Nanobody design against a Bacillota acylphosphatase

The target is acylphosphatase from Bacillota: MVLRYHMLVSGLVQGVGFRYFVWQNALRLHLTGWVKNLDSGDVELEAEGPADQLDTFIKQVEKGSRFSRVEFVKVDAIEPTHSHSFEILN

The starting nanobody, numbered sequentially like the target, is: QVQLVESGGALVQPGGSLRLSCAASGFTVSTNDMRWYRQAPGKEREWVAGMYVGINYTSYEDSVKGRFTISRDDARNTVYLQMNSLKPEDTAVYYCNVFVGGNYWGQGTQVTVSS

Structure prediction before any mutation:
Amino acid sequence: MVLRYHMLVSGLVQGVGFRYFVWQNALRLHLTGWVKNLDSGDVELEAEGPADQLDTFIKQVEKGSRFSRVEFVKVDAIEPTHSHSFEILN
Amino acid sequence: QVQLVESGGALVQPGGSLRLSCAASGFTVSTNDMRWYRQAPGKEREWVAGMYVGINYTSYEDSVKGRFTISRDDARNTVYLQMNSLKPEDTAVYYCNVFVGGNYWGQGTQVTVSS
């Protein structure tokens, strides 16, 4: 079953390679969606795929990349869009 | 006003158990994602466990998976961290965290695992 999550990530997460980290993990887990920086300093993303892969993905986002510091991750379920790629939008 | 108060930290022997509590006010735990972090002396704060209510899911850092359990009591508006099989490397100040229009942290509770 395909699920889609919307995620908001707060902390030291911009300018530290975090979007690239998210993109790499999404590709490794065969997830589709997108990731972008917000003007607030947060990172916003959507990821779509099987529940098991999304669960692993959440854990990786919480850990963050070497130079990031994740302080909070909010996760909500949304309707799948049946996307085919994972994109960094900005 | 959003407030988080952790309690339950203590000195315990390796292999022992503790249950930490995070009493919440100003919001409801049943509708907000809650997380536990810890910070050991001389180390950066690290994520320990998360409760993602919008997807009815709990997640754990690898080193605590199978030993720690996050849960909640909606009637008491409280989140718990049950910690079993404690090890010296679990020694840290434990914090709970919520995002409700902003990031909020508790004062922390000290857990010491000493042989």
């Amino acid at each position: 079953m395909v699920l889609r999550y919307h995620m908001l990530v707060s902390g030291l997460v911009q300018g530290v390679g975090f979007r690239y980290f998210v993109w790499q993990n999404a590709l490794r887990l065969h997830l589709t969606g997108w990731v972008k920086n917000l003007d607030s300093g947060d990172v916003e993303l959507e990821a779509e795929g099987p529940a098991d892969q999304l669960d692993t993905f959440i854990k990786q986002v919480e850990k963050g990349s070497r130079f990031s510091r994740v302080e909070f991750v909010k996760v909500d379920a949304i309707e799948p869009t049946h996307s085919h790629s994972f994109e960094i939008l900005n | 006003q959003v407030q988080l108060v952790e309690s339950g930290g203590a000195l315990v022997q390796p292999g022992g158990s503790l249950r930490l509590s995070c009493a919440a006010s100003g919001f409801t735990v049943s509708t907000n994602d809650m997380r536990w972090y810890r910070q050991a002396p001389g180390k950066e704060r690290e994520w320990v466990a998360g409760m993602y209510v919008g997807i009815n899911y709990t997640s754990y850092e690898d080193s605590v998976k199978g030993r720690f359990t996050i849960s909640r009591d909606d009637a008491r508006n409280t989140v718990y961290l049950q910690m079993n099989s404690l090890k010296p490397e679990d020694t840290a100040v434990y914090y709970c965290n919520v995002f409700v229009g902003g990031n909020y942290w508790g004062q922390g509770t000290q857990v010491t695992v000493s042989s």

All structures and outcomes here are computed, and none is measured by experiment.

The first trial makes Arg35Ile/Tyr57Ile/Phe99Ser/Asn103Ile in the starting design, the initial incumbent. Arg35 in CDR1 forms a salt bridge with target Glu62 and lies against target Phe72 and Val73, while Tyr57 in CDR2 rests on target Asp55 and Ile58. In CDR3, Phe99 meets target Leu8 and Phe72, and Asn103 grazes target Ser10, Glu71 and Phe72. Of the two designs, the incumbent is by far the better predicted binder. The variant cannot be placed reliably on the target. Giving up a salt bridge and two aromatic rings at once probably removes too much support.

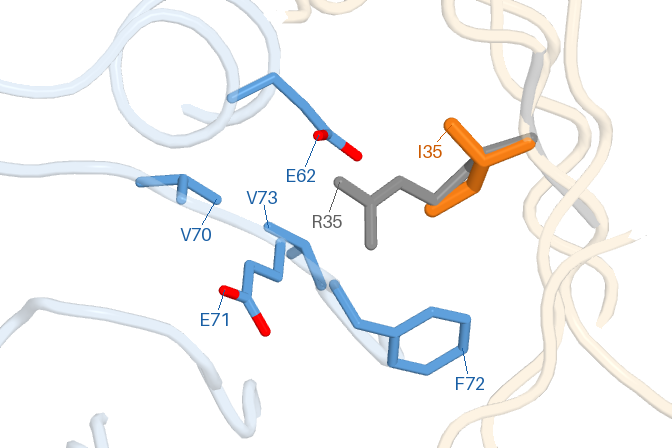
Arg35Ile near target Glu62, Phe72 and Val73, with the old side chain gray, the new one orange and target residues blue. These views use one predicted model apiece and draw its polar contacts as dashes; the text follows the consensus of the predictions, so the two can differ.

The second trial is Asp33Asn/Tyr52Phe. Asp33 in CDR1 hydrogen-bonds to the backbone of target Val75. Tyr52 in CDR2 leans on target Ile58 and Val75 and hydrogen-bonds to target Glu62. Incorporating the pair is predicted to reduce affinity, and the variant's position is uncertain. Phenylalanine lacks the hydroxyl needed for the Glu62 bond, a plausible cost, although the change at 33 may also contribute.

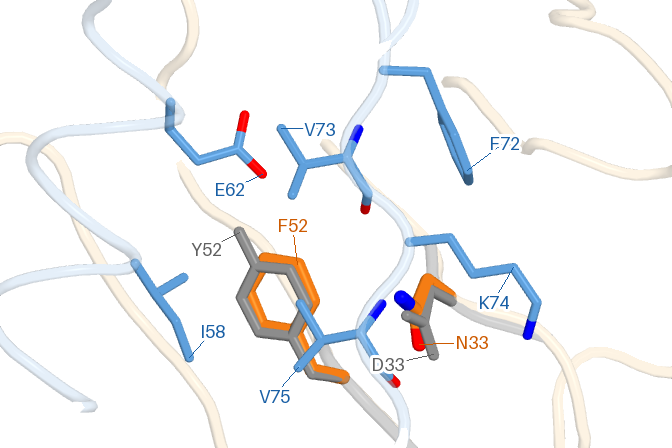
Tyr52Phe and Asp33Asn near target Ile58, Glu62 and Val75.

The third trial, Tyr57Thr/Asn97Gly, shrinks the ring lying on target Asp55 and Ile58 and removes a CDR3 side chain that touches target Phe72. When these mutations are introduced, predicted binding improves, and the variant becomes the incumbent. Thr57 only brushes Asp55, and Gly97 only brushes Phe72. Elsewhere, binder Asp33 now meets Phe72 and binder Asn103 hydrogen-bonds to target Ser10. Less bulk may let neighboring residues settle against the target's strands, but neither mutation can be credited alone.

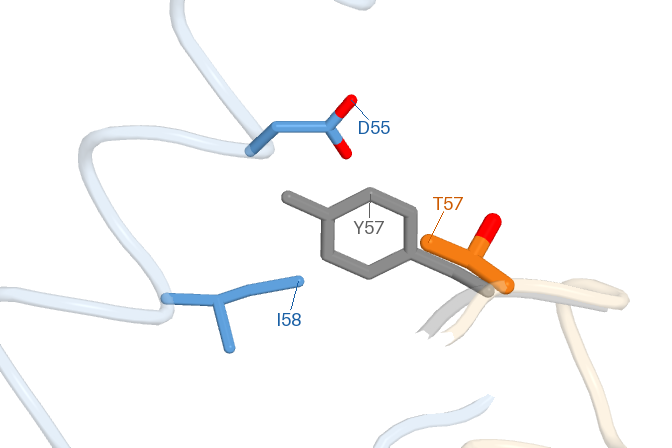
Tyr57Thr near target Asp55 and Ile58.

The fourth trial is Arg35Asn/Tyr52Ser/Thr57Asn/Gly97Leu. Arg35 and Tyr52 both bond to target Glu62 and cover nearby hydrophobic residues, while Thr57 and Gly97 lightly touch target Asp55 and Phe72, respectively. Built from the incumbent, this variant is expected to be much the weaker binder. No dependable binding arrangement emerges. The short replacements at 35 and 52 probably cannot reach Glu62, and leucine may crowd position 97.

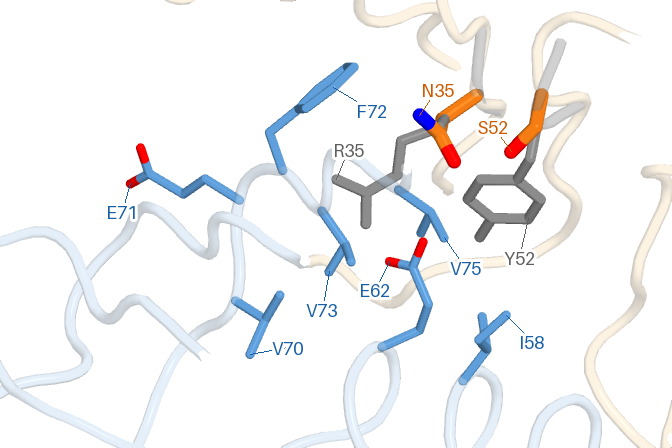
Arg35Asn and Tyr52Ser near target Ile58, Glu62, Phe72 and Val75.

The fifth trial is Asp33Glu/Ile55Ser/Val98Phe/Phe99Ile. Asp33 meets target Phe72 and the Val75 backbone, and Ile55 in CDR2 nestles among target Tyr5, Val75, Asp76 and Ala77. In CDR3, Val98 skims target Phe72 and Phe99 lies against it. Between incumbent and variant, the prediction strongly favors the incumbent. The variant has no settled placement. Serine would leave the patch around 55 largely uncovered, and isoleucine gives up an aromatic contact at 99, so several losses may add together.

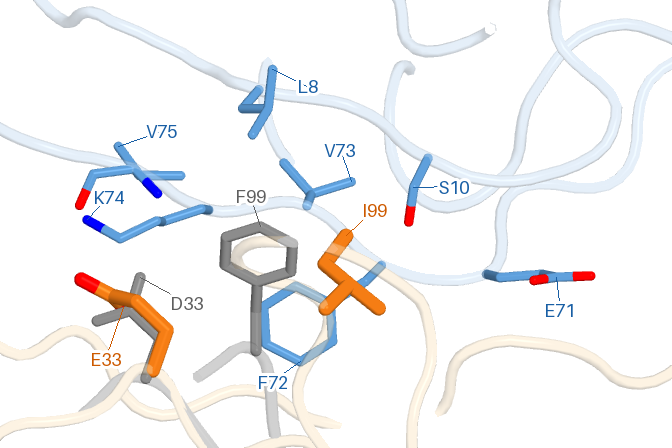
Phe99Ile and Asp33Glu near target Leu8, Phe72 and Val75.

The sixth trial, Asp33Asn/Asn56Gly, changes the residue that meets target Phe72 and Val75, along with a CDR2 residue that has no lasting target contact. These mutations are expected to reduce affinity sharply, and the modelled complex is unreliable. Asparagine may suit the backbone bond less well than aspartate, or glycine may loosen CDR2. The contacts do not settle the question.

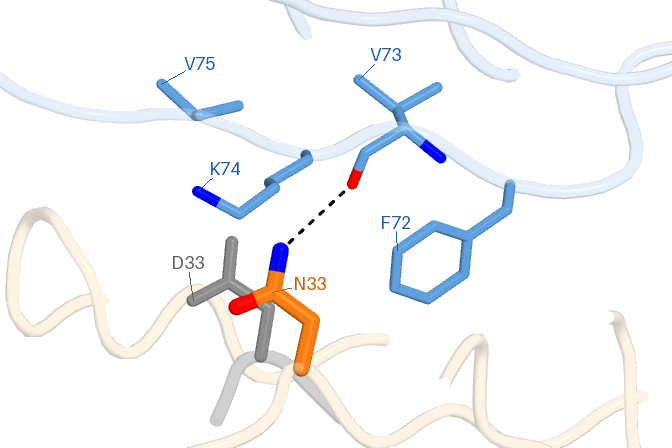
Asp33Asn near target Phe72, Val73, Lys74 and Val75.

The seventh trial is Asp33Gln/Gly54Met. Asp33 has the same Phe72 and Val75 contacts, and Gly54 in CDR2 sits at the fringe of target Val75, Asp76 and Ala77. With both mutations introduced, predicted binding is essentially unchanged, so the incumbent stays. Gln33 lies against target Phe72 and Lys74 and hydrogen-bonds to the backbone of both Val73 and Val75, while Met54 remains peripheral. Glutamine's long amide can both donate and accept, which suits an exposed strand edge. The contacts do not explain why this brings no net gain.

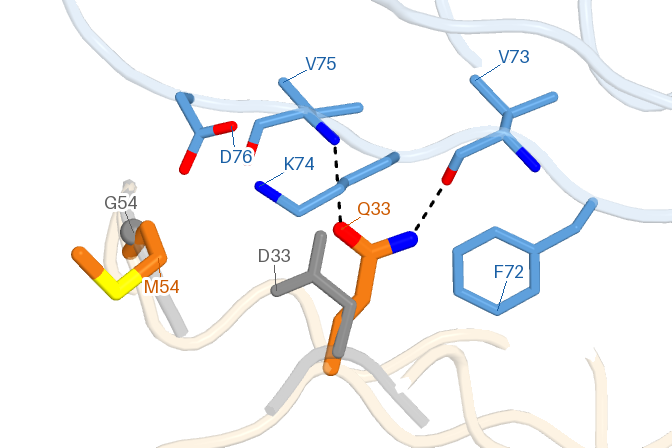
Asp33Gln and Gly54Met near target Phe72, Val73, Lys74, Val75 and Asp76.

The eighth trial, Asp33Ser/Tyr52Arg, replaces the partner of the target's Val75 backbone and the ring that spans target Ile58, Val75 and Glu62. The resulting variant is predicted to be a far weaker binder than the incumbent, and its orientation is unresolved. Arginine could in principle pair with Glu62, but it probably fits the hydrophobic surroundings poorly. Serine may be too short to reach the strand.

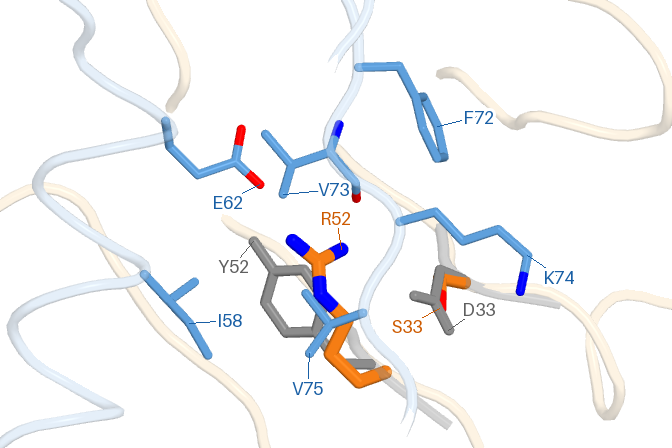
Tyr52Arg and Asp33Ser near target Ile58, Glu62 and Val75.

The ninth trial is Asp33Asn/Thr57Asp. Asp33 contacts target Phe72 and Val75, and Thr57 just reaches target Asp55. Of the two designs, the incumbent is the better predicted binder by a wide margin. The variant cannot be positioned with confidence. Aspartate at 57 may be repelled by Asp55. Asn33 has also now appeared in three unfavorable variants, which makes it suspect, though it is never tested alone.

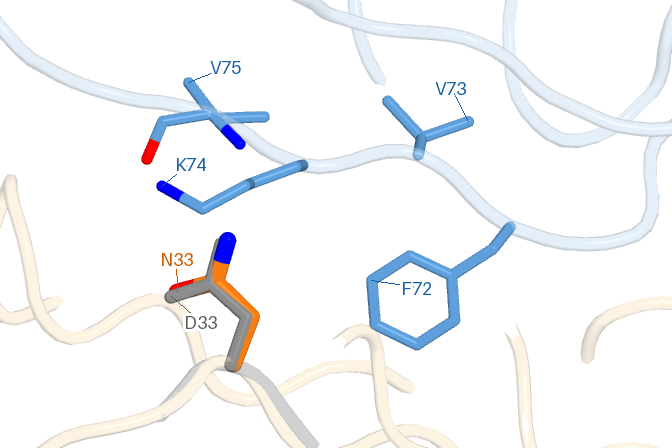
Asp33Asn beside the target strand from Phe72 to Val75.

The tenth trial is Asp33Gln/Arg35Thr/Phe99Tyr/Asn103Ser. Asp33, Arg35 and Phe99 all touch target Phe72. Asp33 also bonds to the target's Val75 backbone, Arg35 pairs with target Glu62 and touches Val73, and Asn103 bonds to target Ser10. Incorporating the four is predicted to boost affinity greatly, and this variant becomes the incumbent. Gln33 again bonds to the backbone of Val73 and Val75 while lying against Phe72 and Lys74. Tyr99 spreads over target Leu8, Phe72 and Lys74, Ser103 meets Phe72, and Thr35 only grazes it. Binder Gly54 gains a backbone-to-backbone hydrogen bond with target Ala77. A closer fit along the strand appears to outweigh the loss of the salt bridge and the Ser10 bond, although the gain belongs to the set as a whole.

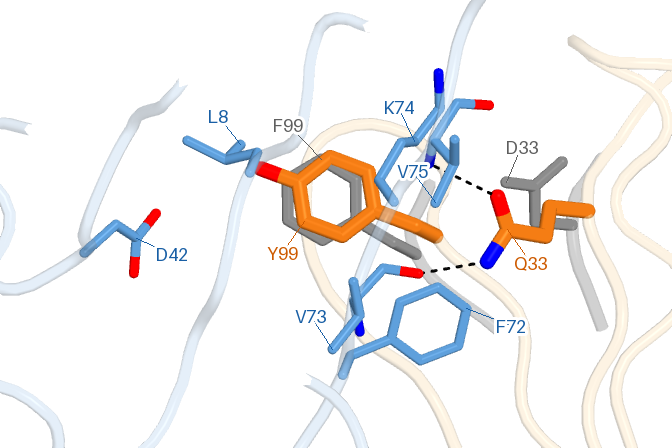
Asp33Gln and Phe99Tyr near target Leu8, Phe72, Val73, Lys74 and Val75.

The eleventh trial is Tyr52Phe/Val98Thr. Tyr52 still contacts target Ile58, Val75 and Glu62, and Val98 is at the margin of target Phe72. When the pair is introduced, modelled binding is greatly weakened. Thr98 stays marginal, but Phe52 keeps only the Val75 contact. Binder Gly54 also loses its bond to target Ala77, and binder Ile55 slips off target Asp76. This suggests that the tyrosine's bond to Glu62 helps hold all of CDR2 in place, though an effect of Thr98 cannot be excluded.

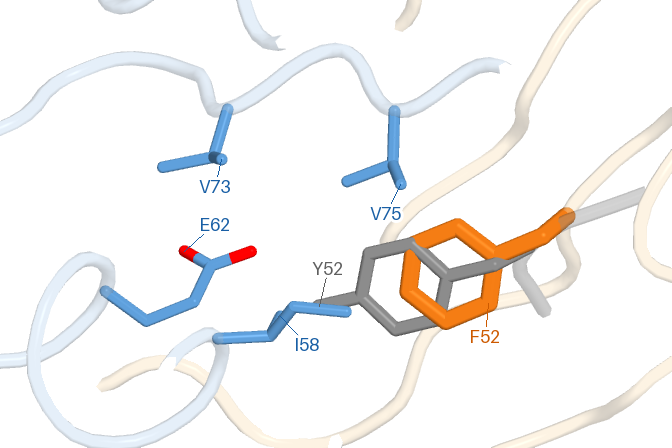
Tyr52Phe near target Ile58, Glu62, Val73 and Val75.

The twelfth trial, Tyr52His/Tyr99Phe, changes the tyrosine bonded to target Glu62 and the one covering target Leu8, Phe72 and Lys74. Toward the target, this variant is expected to be much weaker than the incumbent. No trustworthy model of its complex results. Histidine can hydrogen-bond but is shorter than tyrosine and may not reach Glu62. Phenylalanine at 99 served in earlier incumbents, so position 52 is the likelier cause, but the lost hydroxyl at 99 may matter too.

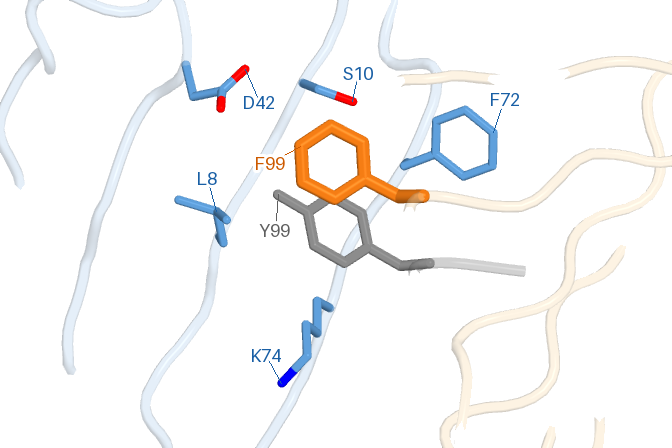
Tyr99Phe near target Leu8, Asp42, Phe72 and Lys74.

The thirteenth trial is Tyr52Trp/Gly54Leu. Tyr52 links target Ile58 and Val75 to Glu62, and Gly54 makes the backbone bond with target Ala77. Of the two designs, the incumbent has far stronger predicted binding. Trp52 keeps both hydrophobic contacts but loses the Glu62 bond. Leu54 loses the Ala77 bond and only skims target Asp76, while binder Ile55 comes away from Val75 and Asp76. The added bulk seems to displace CDR2, and a larger ring apparently does not make up for the missing hydroxyl.

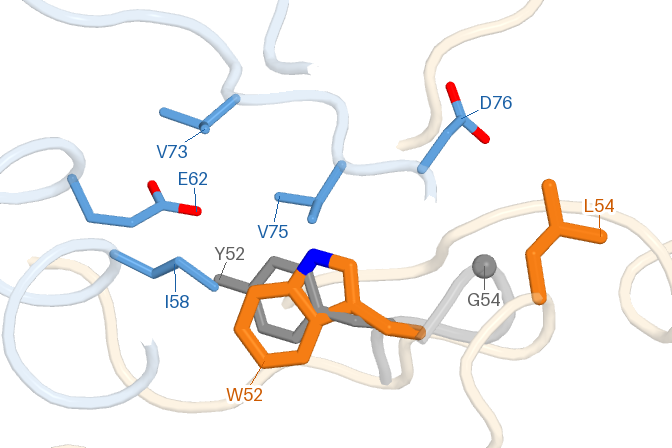
Tyr52Trp and Gly54Leu near target Ile58, Glu62, Val75 and Asp76.

The fourteenth trial, Thr57Leu/Gly102Lys, alters a CDR2 residue and a CDR3 residue, neither of which holds a consistent target contact in the incumbent. Incorporating them is predicted to boost affinity, and the variant takes over as incumbent. Leu57 rests against target Asp55, while Lys102 stays clear of the target. The bond between binder Gly54 and target Ala77 disappears, so it seems dispensable. Leucine may restore useful contact with the helix without tyrosine's bulk, although lysine could act indirectly through loop shape or charge.

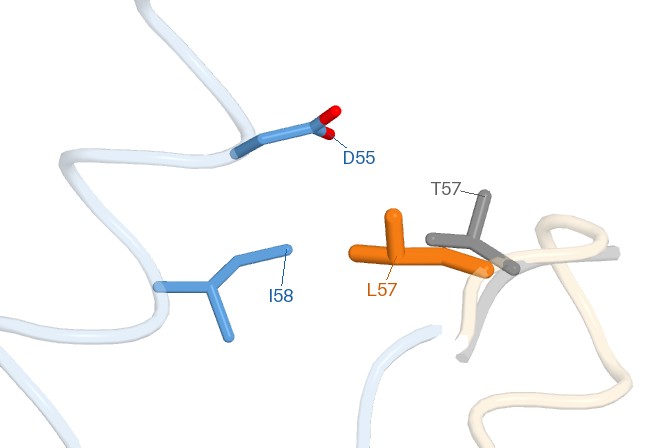
Thr57Leu near target Asp55 and Ile58.

The fifteenth trial is Ile55Phe/Gly97Ser. Ile55 sits among target Tyr5, Val75, Asp76 and Ala77, and Gly97 lies just within reach of target Phe72. With these mutations introduced, predicted binding is severely weakened, and the variant finds no well-defined position. A rigid ring may not fit where isoleucine does, and even a small side chain at 97 may disturb the fit around Phe72.

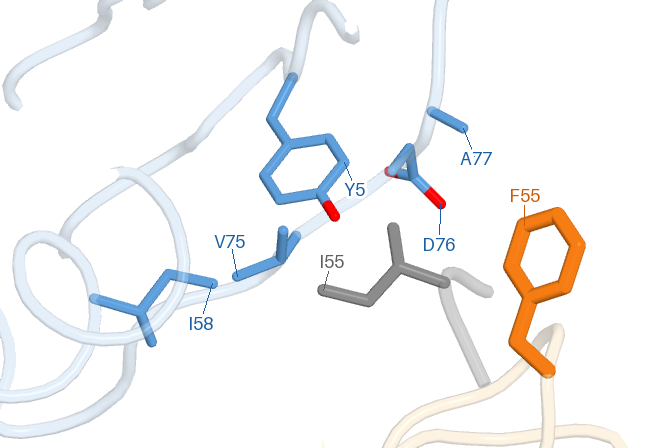
Ile55Phe near target Tyr5, Val75, Asp76 and Ala77.

The sixteenth trial is Gln33Leu/Thr35Met/Ile55Leu/Val98Ile. Gln33 bonds to the target backbone at Val73 and Val75, Thr35 now rests on target Phe72, Ile55 covers the patch by target Tyr5 and Val75, and Val98 grazes Phe72. This variant is predicted to be a far weaker binder than the incumbent, and how it would sit is unclear. Leucine at 33 cannot make glutamine's hydrogen bonds, which is the most evident cost. The other three mutations may add steric mismatch.

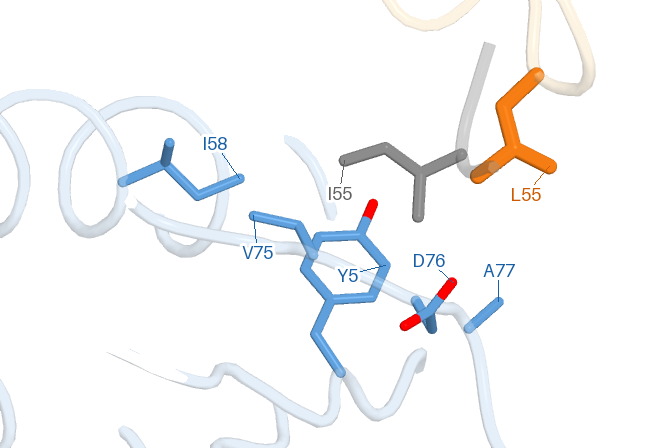
Ile55Leu near target Tyr5, Val75, Asp76 and Ala77.

The best design overall comes from the fourteenth trial and carries Asp33Gln/Arg35Thr/Tyr57Leu/Asn97Gly/Phe99Tyr/Gly102Lys/Asn103Ser relative to the start. It is predicted to bind far better than the starting nanobody, with a confidently modelled interface. Its sequence is: QVQLVESGGALVQPGGSLRLSCAASGFTVSTNQMTWYRQAPGKEREWVAGMYVGINLTSYEDSVKGRFTISRDDARNTVYLQMNSLKPEDTAVYYCGVYVGKSYWGQGTQVTVSS

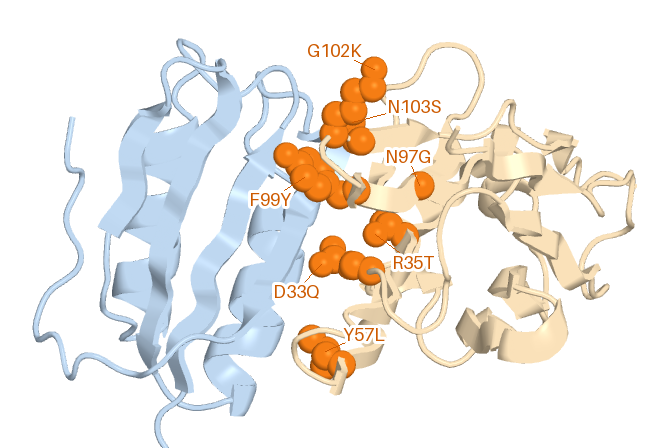
The whole final complex, with the target pale blue, the binder pale orange and side chains that differ from the start as orange spheres.

The predictions favor a binder that follows the target strand from Glu71 to Ala77 and reaches across to the helix bearing Asp55, Ile58, Lys59 and Glu62. On the strand, they favor glutamine at binder position 33 to bond with the backbone, tyrosine at 99 over target Leu8, Phe72 and Lys74, and small residues at 35, 97 and 103 around Phe72. In CDR2, they favor tyrosine at 52, whose ring covers target Ile58 and Val75 while its hydroxyl reaches Glu62, along with isoleucine at 55 and leucine at 57.

The binder's framework, which no trial changes, completes the modelled interface. Tyr37 bonds to target Glu62, Trp47 lies on target Lys59 and Glu62, Arg45 bonds to the backbone of target Glu71, and Trp105 covers Glu71 and Phe72. Binder Glu44 and Asp62 form salt bridges with target Arg69 and Lys59, respectively. Binder Lys65 remains close to the like charge of Lys59, with an untested effect.

The predictions argue against replacing Tyr52 or Ile55, even with similar residues, since every variant that does so fares worse. They also disfavor asparagine, serine, glutamate or leucine at 33, an acid at 57 facing target Asp55, and regaining a side chain at 97. Because every trial combines mutations, these preferences are inferences, and those for Tyr52 and Gln33 have the clearest structural support.